# Fitting a minibinder to a thiol-disulfide oxidoreductase

How do you grip a surface that is both greasy and charged? This site, on a thiol-disulfide oxidoreductase from Hyphomonadaceae, is a mostly helical stretch where leucines and valines sit among arginines, lysines and an aspartate. A binder has to cover the hydrocarbon while leaving each charge either water or a partner.

The target sequence: MQKLKVLYNSVCPVCREGICAFERRTRQDGDKVAYVDVSRTPDAFRDMGVSLDDVRFKLHAITPEGELLRGWPAIARLWRVTPGFGWLAIVGDAPGVNLISAGLYDVTARLLLVWNRLNKRW

The starting minibinder, 88 residues long: PSARQMEMMTMLGQMLAVLFLLRKNPDVSLEDAKETLRDLRKELAEKGLDEWAERELERIVEEAESAEEVIREFEEVIEEFAERVKAA

This is the structural model for those sequences.
Amino acid sequence: MQKLKVLYNSVCPVCREGICAFERRTRQDGDKVAYVDVSRTPDAFRDMGVSLDDVRFKLHAITPEGELLRGWPAIARLWRVTPGFGWLAIVGDAPGVNLISAGLYDVTARLLLVWNRLNKRW
Amino acid sequence: PSARQMEMMTMLGQMLAVLFLLRKNPDVSLEDAKETLRDLRKELAEKGLDEWAERELERIVEEAESAEEVIREFEEVIEEFAERVKAA
């Protein structure tokens, strides 16, 4: 059975700590998520069109069915399988609300990207 | 607000985030400032950024001679874009 694959960049300390917290929770609940650090394997998903720069920009995920998710959809999918976070995914994906969720995520992701770049982390 | 207006508000937020961080880092090099705008332009184009805004961002990346000029010129683009968001 294929796991949900979450593609992240460990060079960003905020991203790394967040992923660690999610990994602990999902490992304790059936271990349904594989977390892939693309900074260590930058070519692993190039055949799906995912580069290290893409993951530096925002979170990506690959569903067990092989669908590529970017940004808020990837976050929501991870939350749906994480104990204690399912209700946040349901609320954040509600019609209308999901546009706000995606916008907030994209602004936050841009802040993190610029912050990391100006701190020369890549 | 329409789905398009919401997306324009997101783009405005992303522009403001870039401006904020460039201003907080006054020692930013010209090349880092240009690269930051180049990256932003790439994402905003995927969201369907208006051609005038794409041209203005590209002009700044190509023509600015200092990080201060990048910041000043970018703020002007943001002000005009914000007016268009209000009108949408």
């Amino acid at each position: 059975m294929q796991k949900l694959k979450v593609l992240y960049n460990s060079v960003c300390p905020v991203c790394r700590e967040g992923i660690c917290a999610f990994e602990r929770r999902t490992r304790q609940d059936g271990d349904k998520v594989a977390y892939v650090d693309v900074s260590r394997t930058p070519d692993a998903f190039r055949d799906m069109g995912v580069s290290l720069d893409d993951v530096r920009f925002k979170l990506h995920a690959i569903t067990p069915e092989g669908e590529l998710l970017r940004g808020w959809p990837a976050i929501a999918r991870l939350w749906r399988v994480t104990p204690g976070f399912g209700w946040l995914a349901i609320v954040g994906d509600a019609p209308g609300v999901n546009l706000i969720s995606a916008g907030l995520y994209d602004v936050t992701a841009r802040l993190l990207l610029v912050w990391n770049r100006l701190n020369k982390r890549w | 607000p329409s789905a398009r207006q919401m997306e324009m508000m997101t783009m405005l937020g992303q522009m403001l985030a870039v401006l904020f961080l460039l201003r907080k880092n006054p020692d930013v090099s010209l090349e880092d400032a240009k690269e930051t705008l180049r990256d932003l332009r790439k994402e905003l184009a995927e969201k369907g950024l208006d051609e005038w805004a794409e041209r203005e961002l590209e002009r700044i990346v190509e023509e600015a001679e200092s990080a201060e000029e990048v910041i000043r010129e970018f703020e002007e683009v943001i002000e005009e874009f914000a007016e268009r968001v209000k009108a949408a």

All structures and binding outcomes here come from computed models of the complex, not from measurements. Each variant makes replacements in the binder and is compared with the baseline, the best design so far.

## The two contact helices

Met6, early in the binder's first helix, rests against target Leu99 and Ile100. What is M6Y likely to do to binding?

Prediction: It likely diminishes it. Tyr6 keeps both contacts and hydrogen bonds to their backbone, while target Arg110 trades a salt bridge with binder Glu43 for a hydrogen bond with binder Gln14. That trade may cost more than the ring adds.

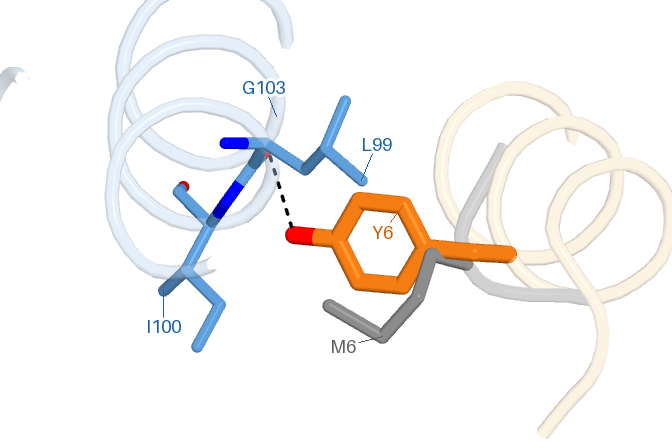
M6Y beside target Leu99, Ile100 and Gly103, with the old side chain gray, the new one orange and target residues blue. Only one of the repeated predictions is pictured each time, with dashes for its possible hydrogen bonds; only those that persist from model to model count as bonds in the text.

On the binder's second helix, Asp39 forms a salt bridge with target Arg117. Does D39W damage the interface?

Prediction: Yes, binding likely suffers badly. No reliable bound arrangement emerges. Losing a charge partner and adding a bulky ring could both contribute.

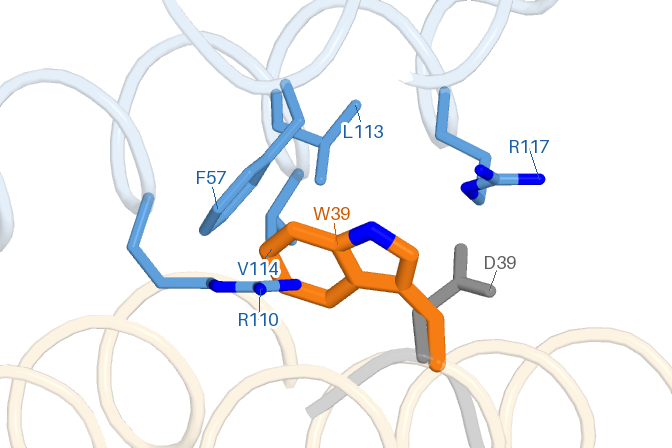
D39W laid onto the earlier design's pose, near target Arg110, Val114 and Arg117.

Binder Gly13 only grazes target Val107, while binder Asp32 pairs with target Lys120. Do G13R and D32E together improve or worsen binding?

Prediction: They worsen it sharply, leaving the binder's placement uncertain. Arginine may not fit where glycine sat, but neither replacement is tested alone.

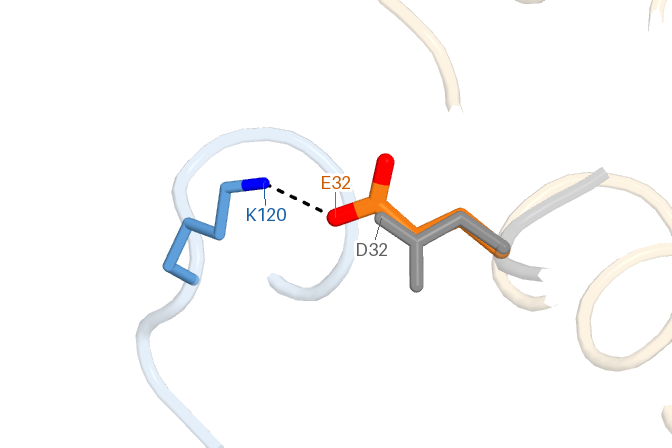
D32E beside target Lys120.

Binder Lys47 bridges to target Asp106 but also sits near the like charge of target Lys58. How does K47Y change binding?

Prediction: It erodes binding severely. There is no dependable complex to inspect, though a neutral ring cannot supply the salt bridge, which may be part of the problem.

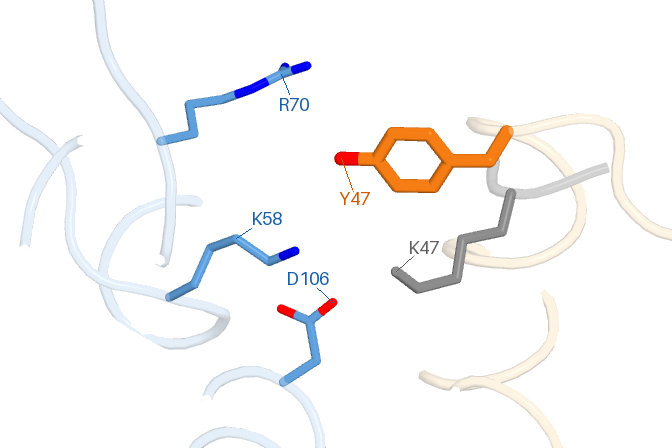
K47Y with target Lys58, Arg70 and Asp106.

Thr10, on the binder's first helix, lies against target Gly103. True or false: T10H would boost affinity?

Prediction: False; expected affinity falls steeply, and the model finds no convincing fit. Glycine lets a neighboring helix approach closely, so histidine is plausibly too large here.

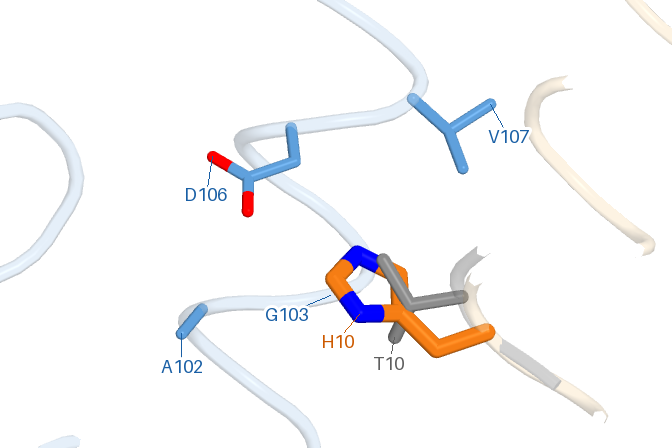
T10H with target Ala102, Gly103, Asp106 and Val107.

Binder Lys47 still has its mixed neighbors, the attractive target Asp106 and the repulsive target Lys58. Does K47N reduce affinity?

Prediction: Yes, modelled affinity decreases. Asn47 makes no lasting target contact. Binder Glu43 switches from target Arg110 to Arg70, and binder Gln14 gains a hydrogen bond to Arg110. The lysine's salt bridge seems worth the repulsion.

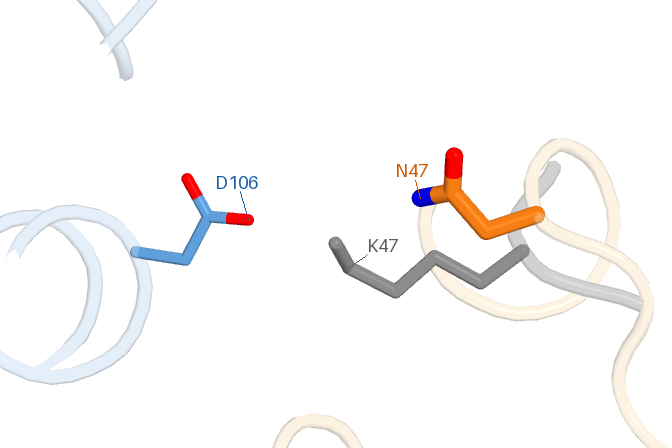
K47N near target Asp106.

## The middle of the target helix and its flanks

Thr36, on the binder's second helix, touches target Val114. What is T36G likely to do to binding?

Prediction: Likely nothing. Gly36 loses steady contact, and target Arg110 again swaps binder Glu43 for Gln14. The threonine apparently contributes little, and the baseline stays as it is.

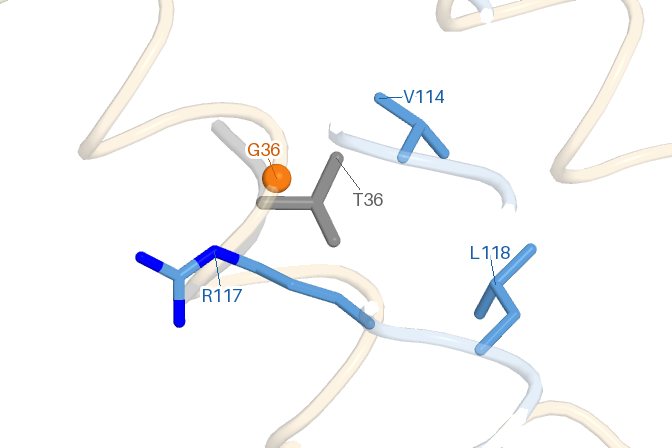
T36G with target Val114, Arg117 and Leu118.

Binder Gln14 nestles among target Asp106, Val107 and Arg110, hydrogen bonding to the aspartate's backbone. Does Q14E damage the interface?

Prediction: No, it likely benefits binding. Glu14 gives up the hydrogen bond but keeps the packing and forms a salt bridge with Arg110. Adding that charge pair with almost no change in shape seems to outweigh repulsion from Asp106. Q14E joins the baseline.

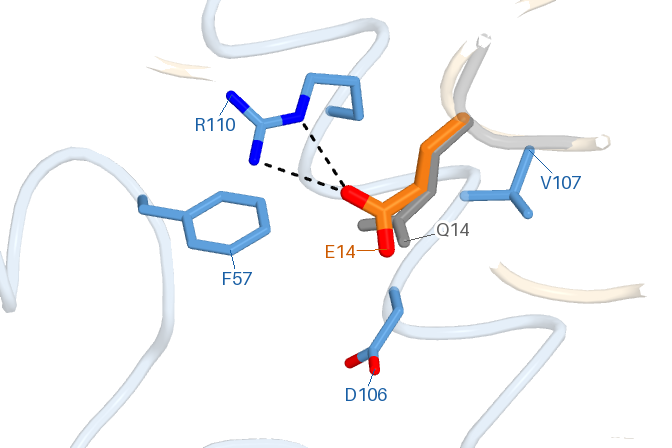
Q14E among target Phe57, Asp106, Val107 and Arg110.

Binder Asp32 and Lys47 pair with target Lys120 and Asp106, respectively. Do D32N and K47R together improve or worsen binding?

Prediction: They worsen it greatly. Asn32 hardly reaches Lys120, Arg47 lands near the positive target Arg110, and binder Met6 and Glu43 lose some packing. Breaking both salt bridges is a likely cause, though the blame cannot be divided.

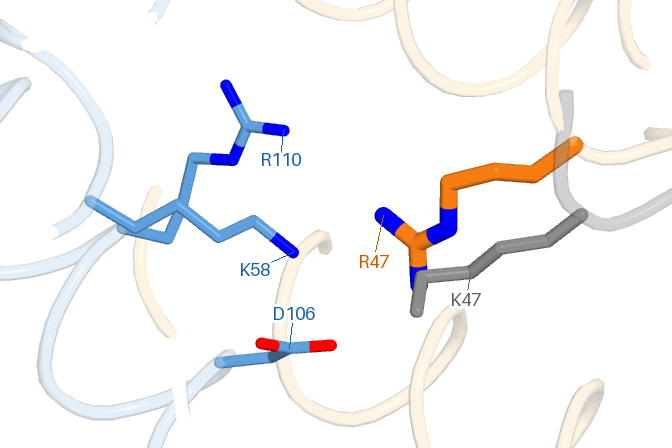
K47R with target Lys58, Asp106 and Arg110.

Back to binder Thr36, which leans on target Val114. How does T36I change binding?

Prediction: It boosts binding. Ile36 reaches target Val114, Arg117 and Leu118, and binder Val28 now meets Leu118 too. The larger nonpolar side chain probably covers this patch more fully than threonine or glycine can. T36I is carried forward alongside Q14E.

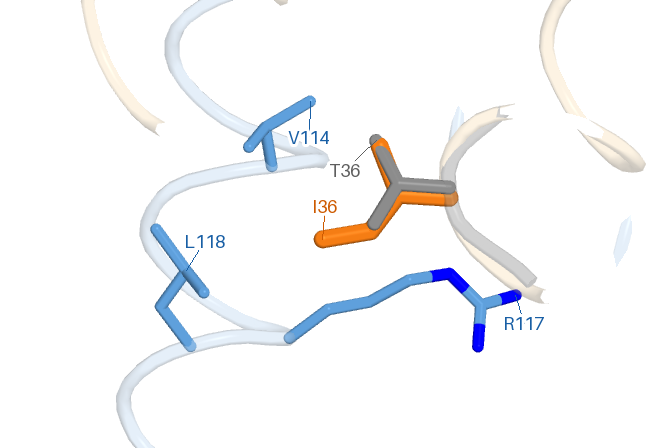
T36I with target Val114, Arg117 and Leu118.

Binder Ala17 touches target Leu111, and Ile36 now covers target Val114, Arg117 and Leu118. True or false: A17L with I36Y would boost affinity?

Prediction: False; computed affinity drops a long way. Leu17 adds contact with target Arg110, but Tyr36 keeps only Arg117, and packing shifts at binder Met6, Val18 and Leu21. The combined bulk may push the helices out of register.

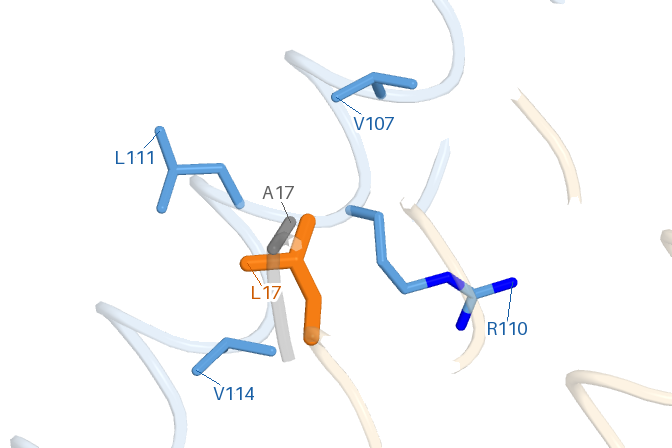
A17L among target Val107, Arg110, Leu111 and Val114.

Binder Leu21 sits against target Leu111, Val114 and Trp115, while binder Asp32 pairs with target Lys120. Does L21Y with D32E reduce affinity?

Prediction: Yes, modelled affinity decreases markedly. Yet Tyr21 keeps its neighbors and adds target Leu118, and Glu32 retains the salt bridge. The contacts do not explain this loss.

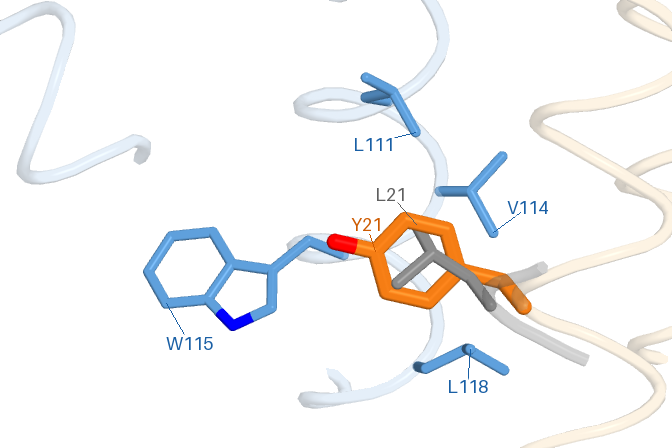
L21Y with target Leu111, Val114, Trp115 and Leu118.

Binder Ala3 just brushes target Leu99, and binder Glu14 bridges to target Arg110. What are A3I and E14D together likely to do to binding?

Prediction: They likely diminish it drastically. No trustworthy complex forms in the model. Aspartate may be too short to do the glutamate's job, but the isoleucine could also be responsible.

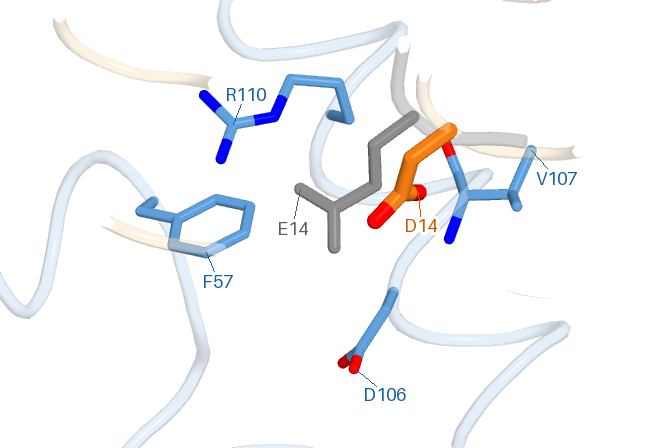
E14D with target Phe57, Asp106, Val107 and Arg110.

## Around the target's charged side chains

Binder Lys47 remains paired with target Asp106, close to target Lys58. Does K47H damage the interface?

Prediction: Yes, binding likely suffers. His47 only skims Lys58, and the salt bridge is gone. Like tyrosine and asparagine, a mostly neutral histidine seems unable to stand in for lysine's long, charged arm.

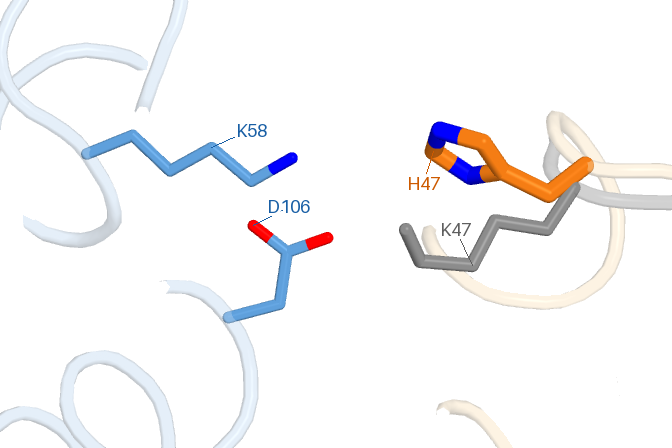
K47H near target Lys58 and Asp106.

Binder Ile36 lies across target Val114, Arg117 and Leu118. Does I36D improve or worsen binding?

Prediction: Neither; it looks neutral. Asp36 loses Leu118 but keeps Val114 and forms a salt bridge with Arg117, which binder Asp32 now touches too. Charge pairing apparently offsets the lost packing. The baseline keeps isoleucine.

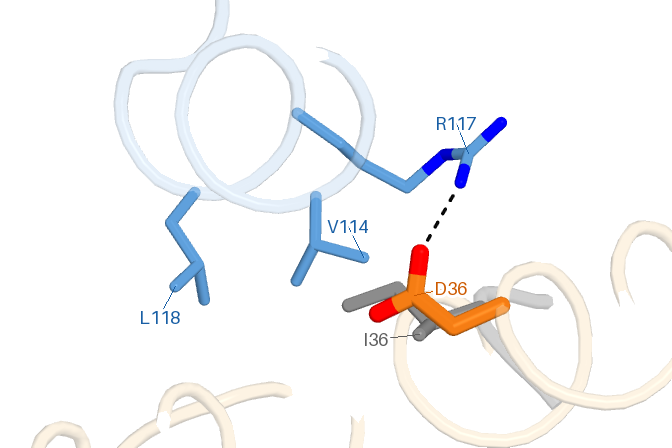
I36D with target Val114, Arg117 and Leu118.

Binder Glu14 pairs with target Arg110, while binder Leu21 covers target Leu111, Val114 and Trp115. How do E14D and L21R together change binding?

Prediction: They erode it heavily, and the bound position becomes unclear. A shortened acid and a charge on a greasy patch are both plausible causes, which this variant cannot separate.

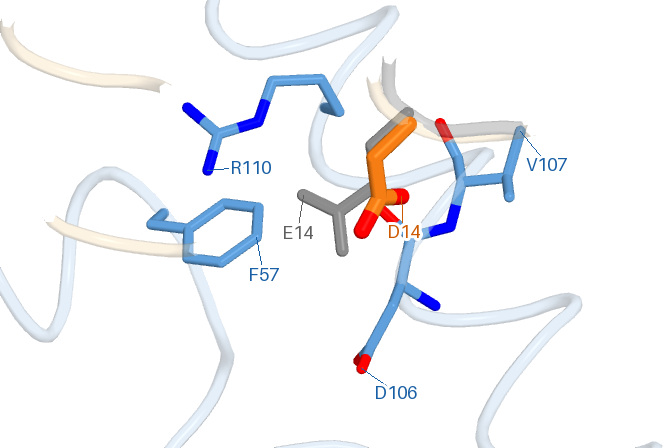
E14D laid onto the earlier design's pose, with target Phe57, Asp106, Val107 and Arg110.

Binder Glu35 makes only glancing contact with target Arg117. True or false: E35Q would boost affinity?

Prediction: False; expected affinity stays about level. Gln35 is just as peripheral, so this charge probably matters little. Binder Ile36 slips off Arg117 at no evident cost, and the baseline is unchanged.

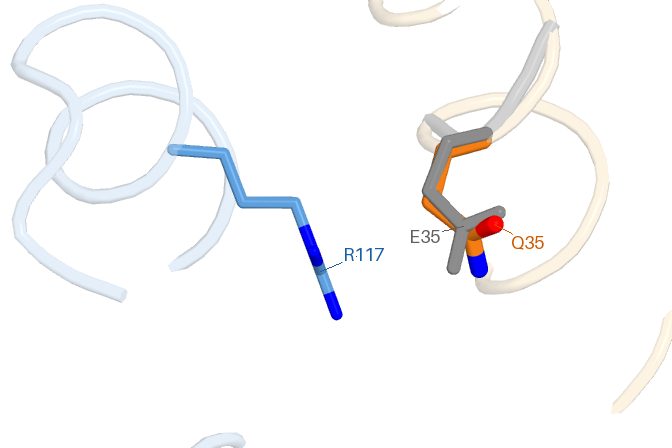
E35Q beside target Arg117.

## The edges of the interface

Binder Glu43 rests on target Phe57 and, in this baseline, bridges to target Lys58. Does E43D reduce affinity?

Prediction: No, computed affinity seems steady. Asp43 keeps Phe57 and pairs with target Arg110 instead, suggesting that either positive neighbor will serve. Glutamate stays in the baseline.

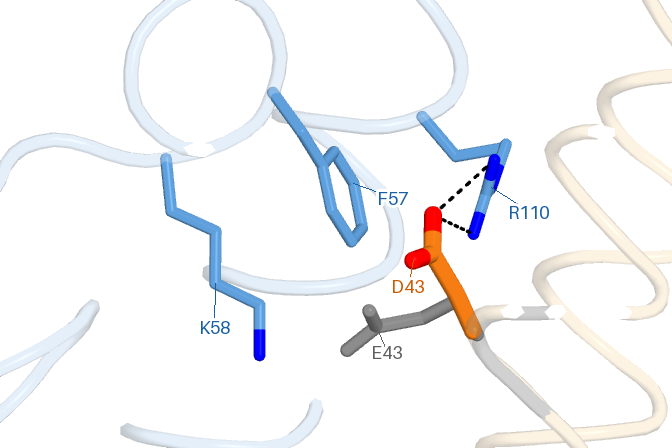
E43D with target Phe57, Lys58 and Arg110.

At one end of the site, binder Ala3 scarcely reaches target Leu99. At the other, Asn25 in the binder's loop touches target Leu118. What are A3V and N25Y together likely to do to binding?

Prediction: They likely enhance it. Val3 settles against Leu99, while Tyr25 contacts target Leu118 and Asn119 and hydrogen bonds to the latter. Binder Ile36 and Asp39 leave target Arg117, with the aspartate moving to target Arg110. Fuller coverage of the ends may explain the gain, though neither replacement can be credited alone. Both are kept.

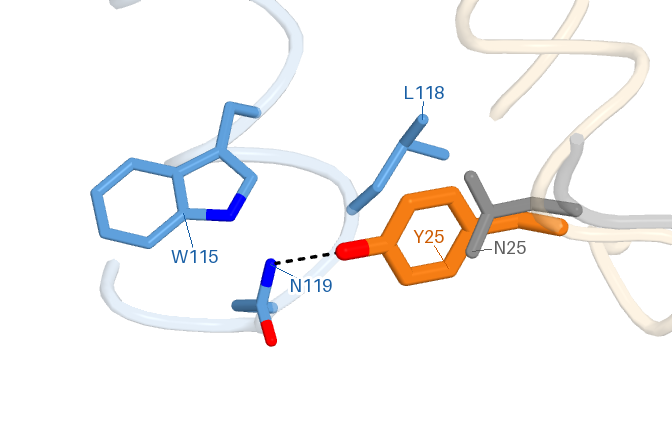
N25Y with target Trp115, Leu118 and Asn119.

## What this target wants from a binder

The best design carries A3V, Q14E, N25Y and T36I. It is predicted to bind far better than the start, with a confidently modelled interface.

Its sequence: PSVRQMEMMTMLGEMLAVLFLLRKYPDVSLEDAKEILRDLRKELAEKGLDEWAERELERIVEEAESAEEVIREFEEVIEEFAERVKAA

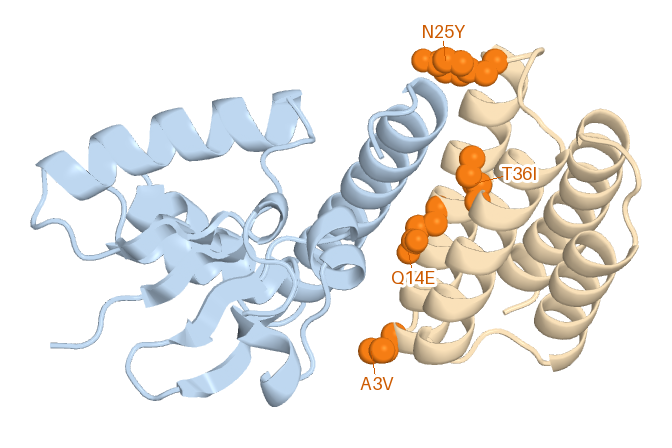
The final complex, with the target pale blue, the binder pale orange and side chains that differ from the start as orange spheres.

The predictions favor a nonpolar strip along the target helix. Binder Val3 and Met6 cover the end at target Leu99, binder Ala17 and Leu21 meet target Leu111, and binder Tyr25, Val28 and Ile36 gather around target Leu118. Position 36 does about as well with an aspartate that pairs with target Arg117. Opposite target Gly103, a compact threonine is preferred to histidine.

They also favor matched charges: binder Glu14 for target Arg110, Lys47 for target Asp106 and Asp32 for target Lys120, with acids at binder positions 39 and 43 near the target's positive side chains. Either acid serves at 43.

The changes to avoid are replacing binder Lys47 and putting rings at positions 6, 10 or 39. Shortening Glu14, altering Asp32, enlarging positions 13, 17 or 21, and placing tyrosine at 36 also look risky, though that evidence comes only from paired replacements. In these models, the site rewards well-placed charges and modest extra coverage, and seems to leave little room for bulk through its middle.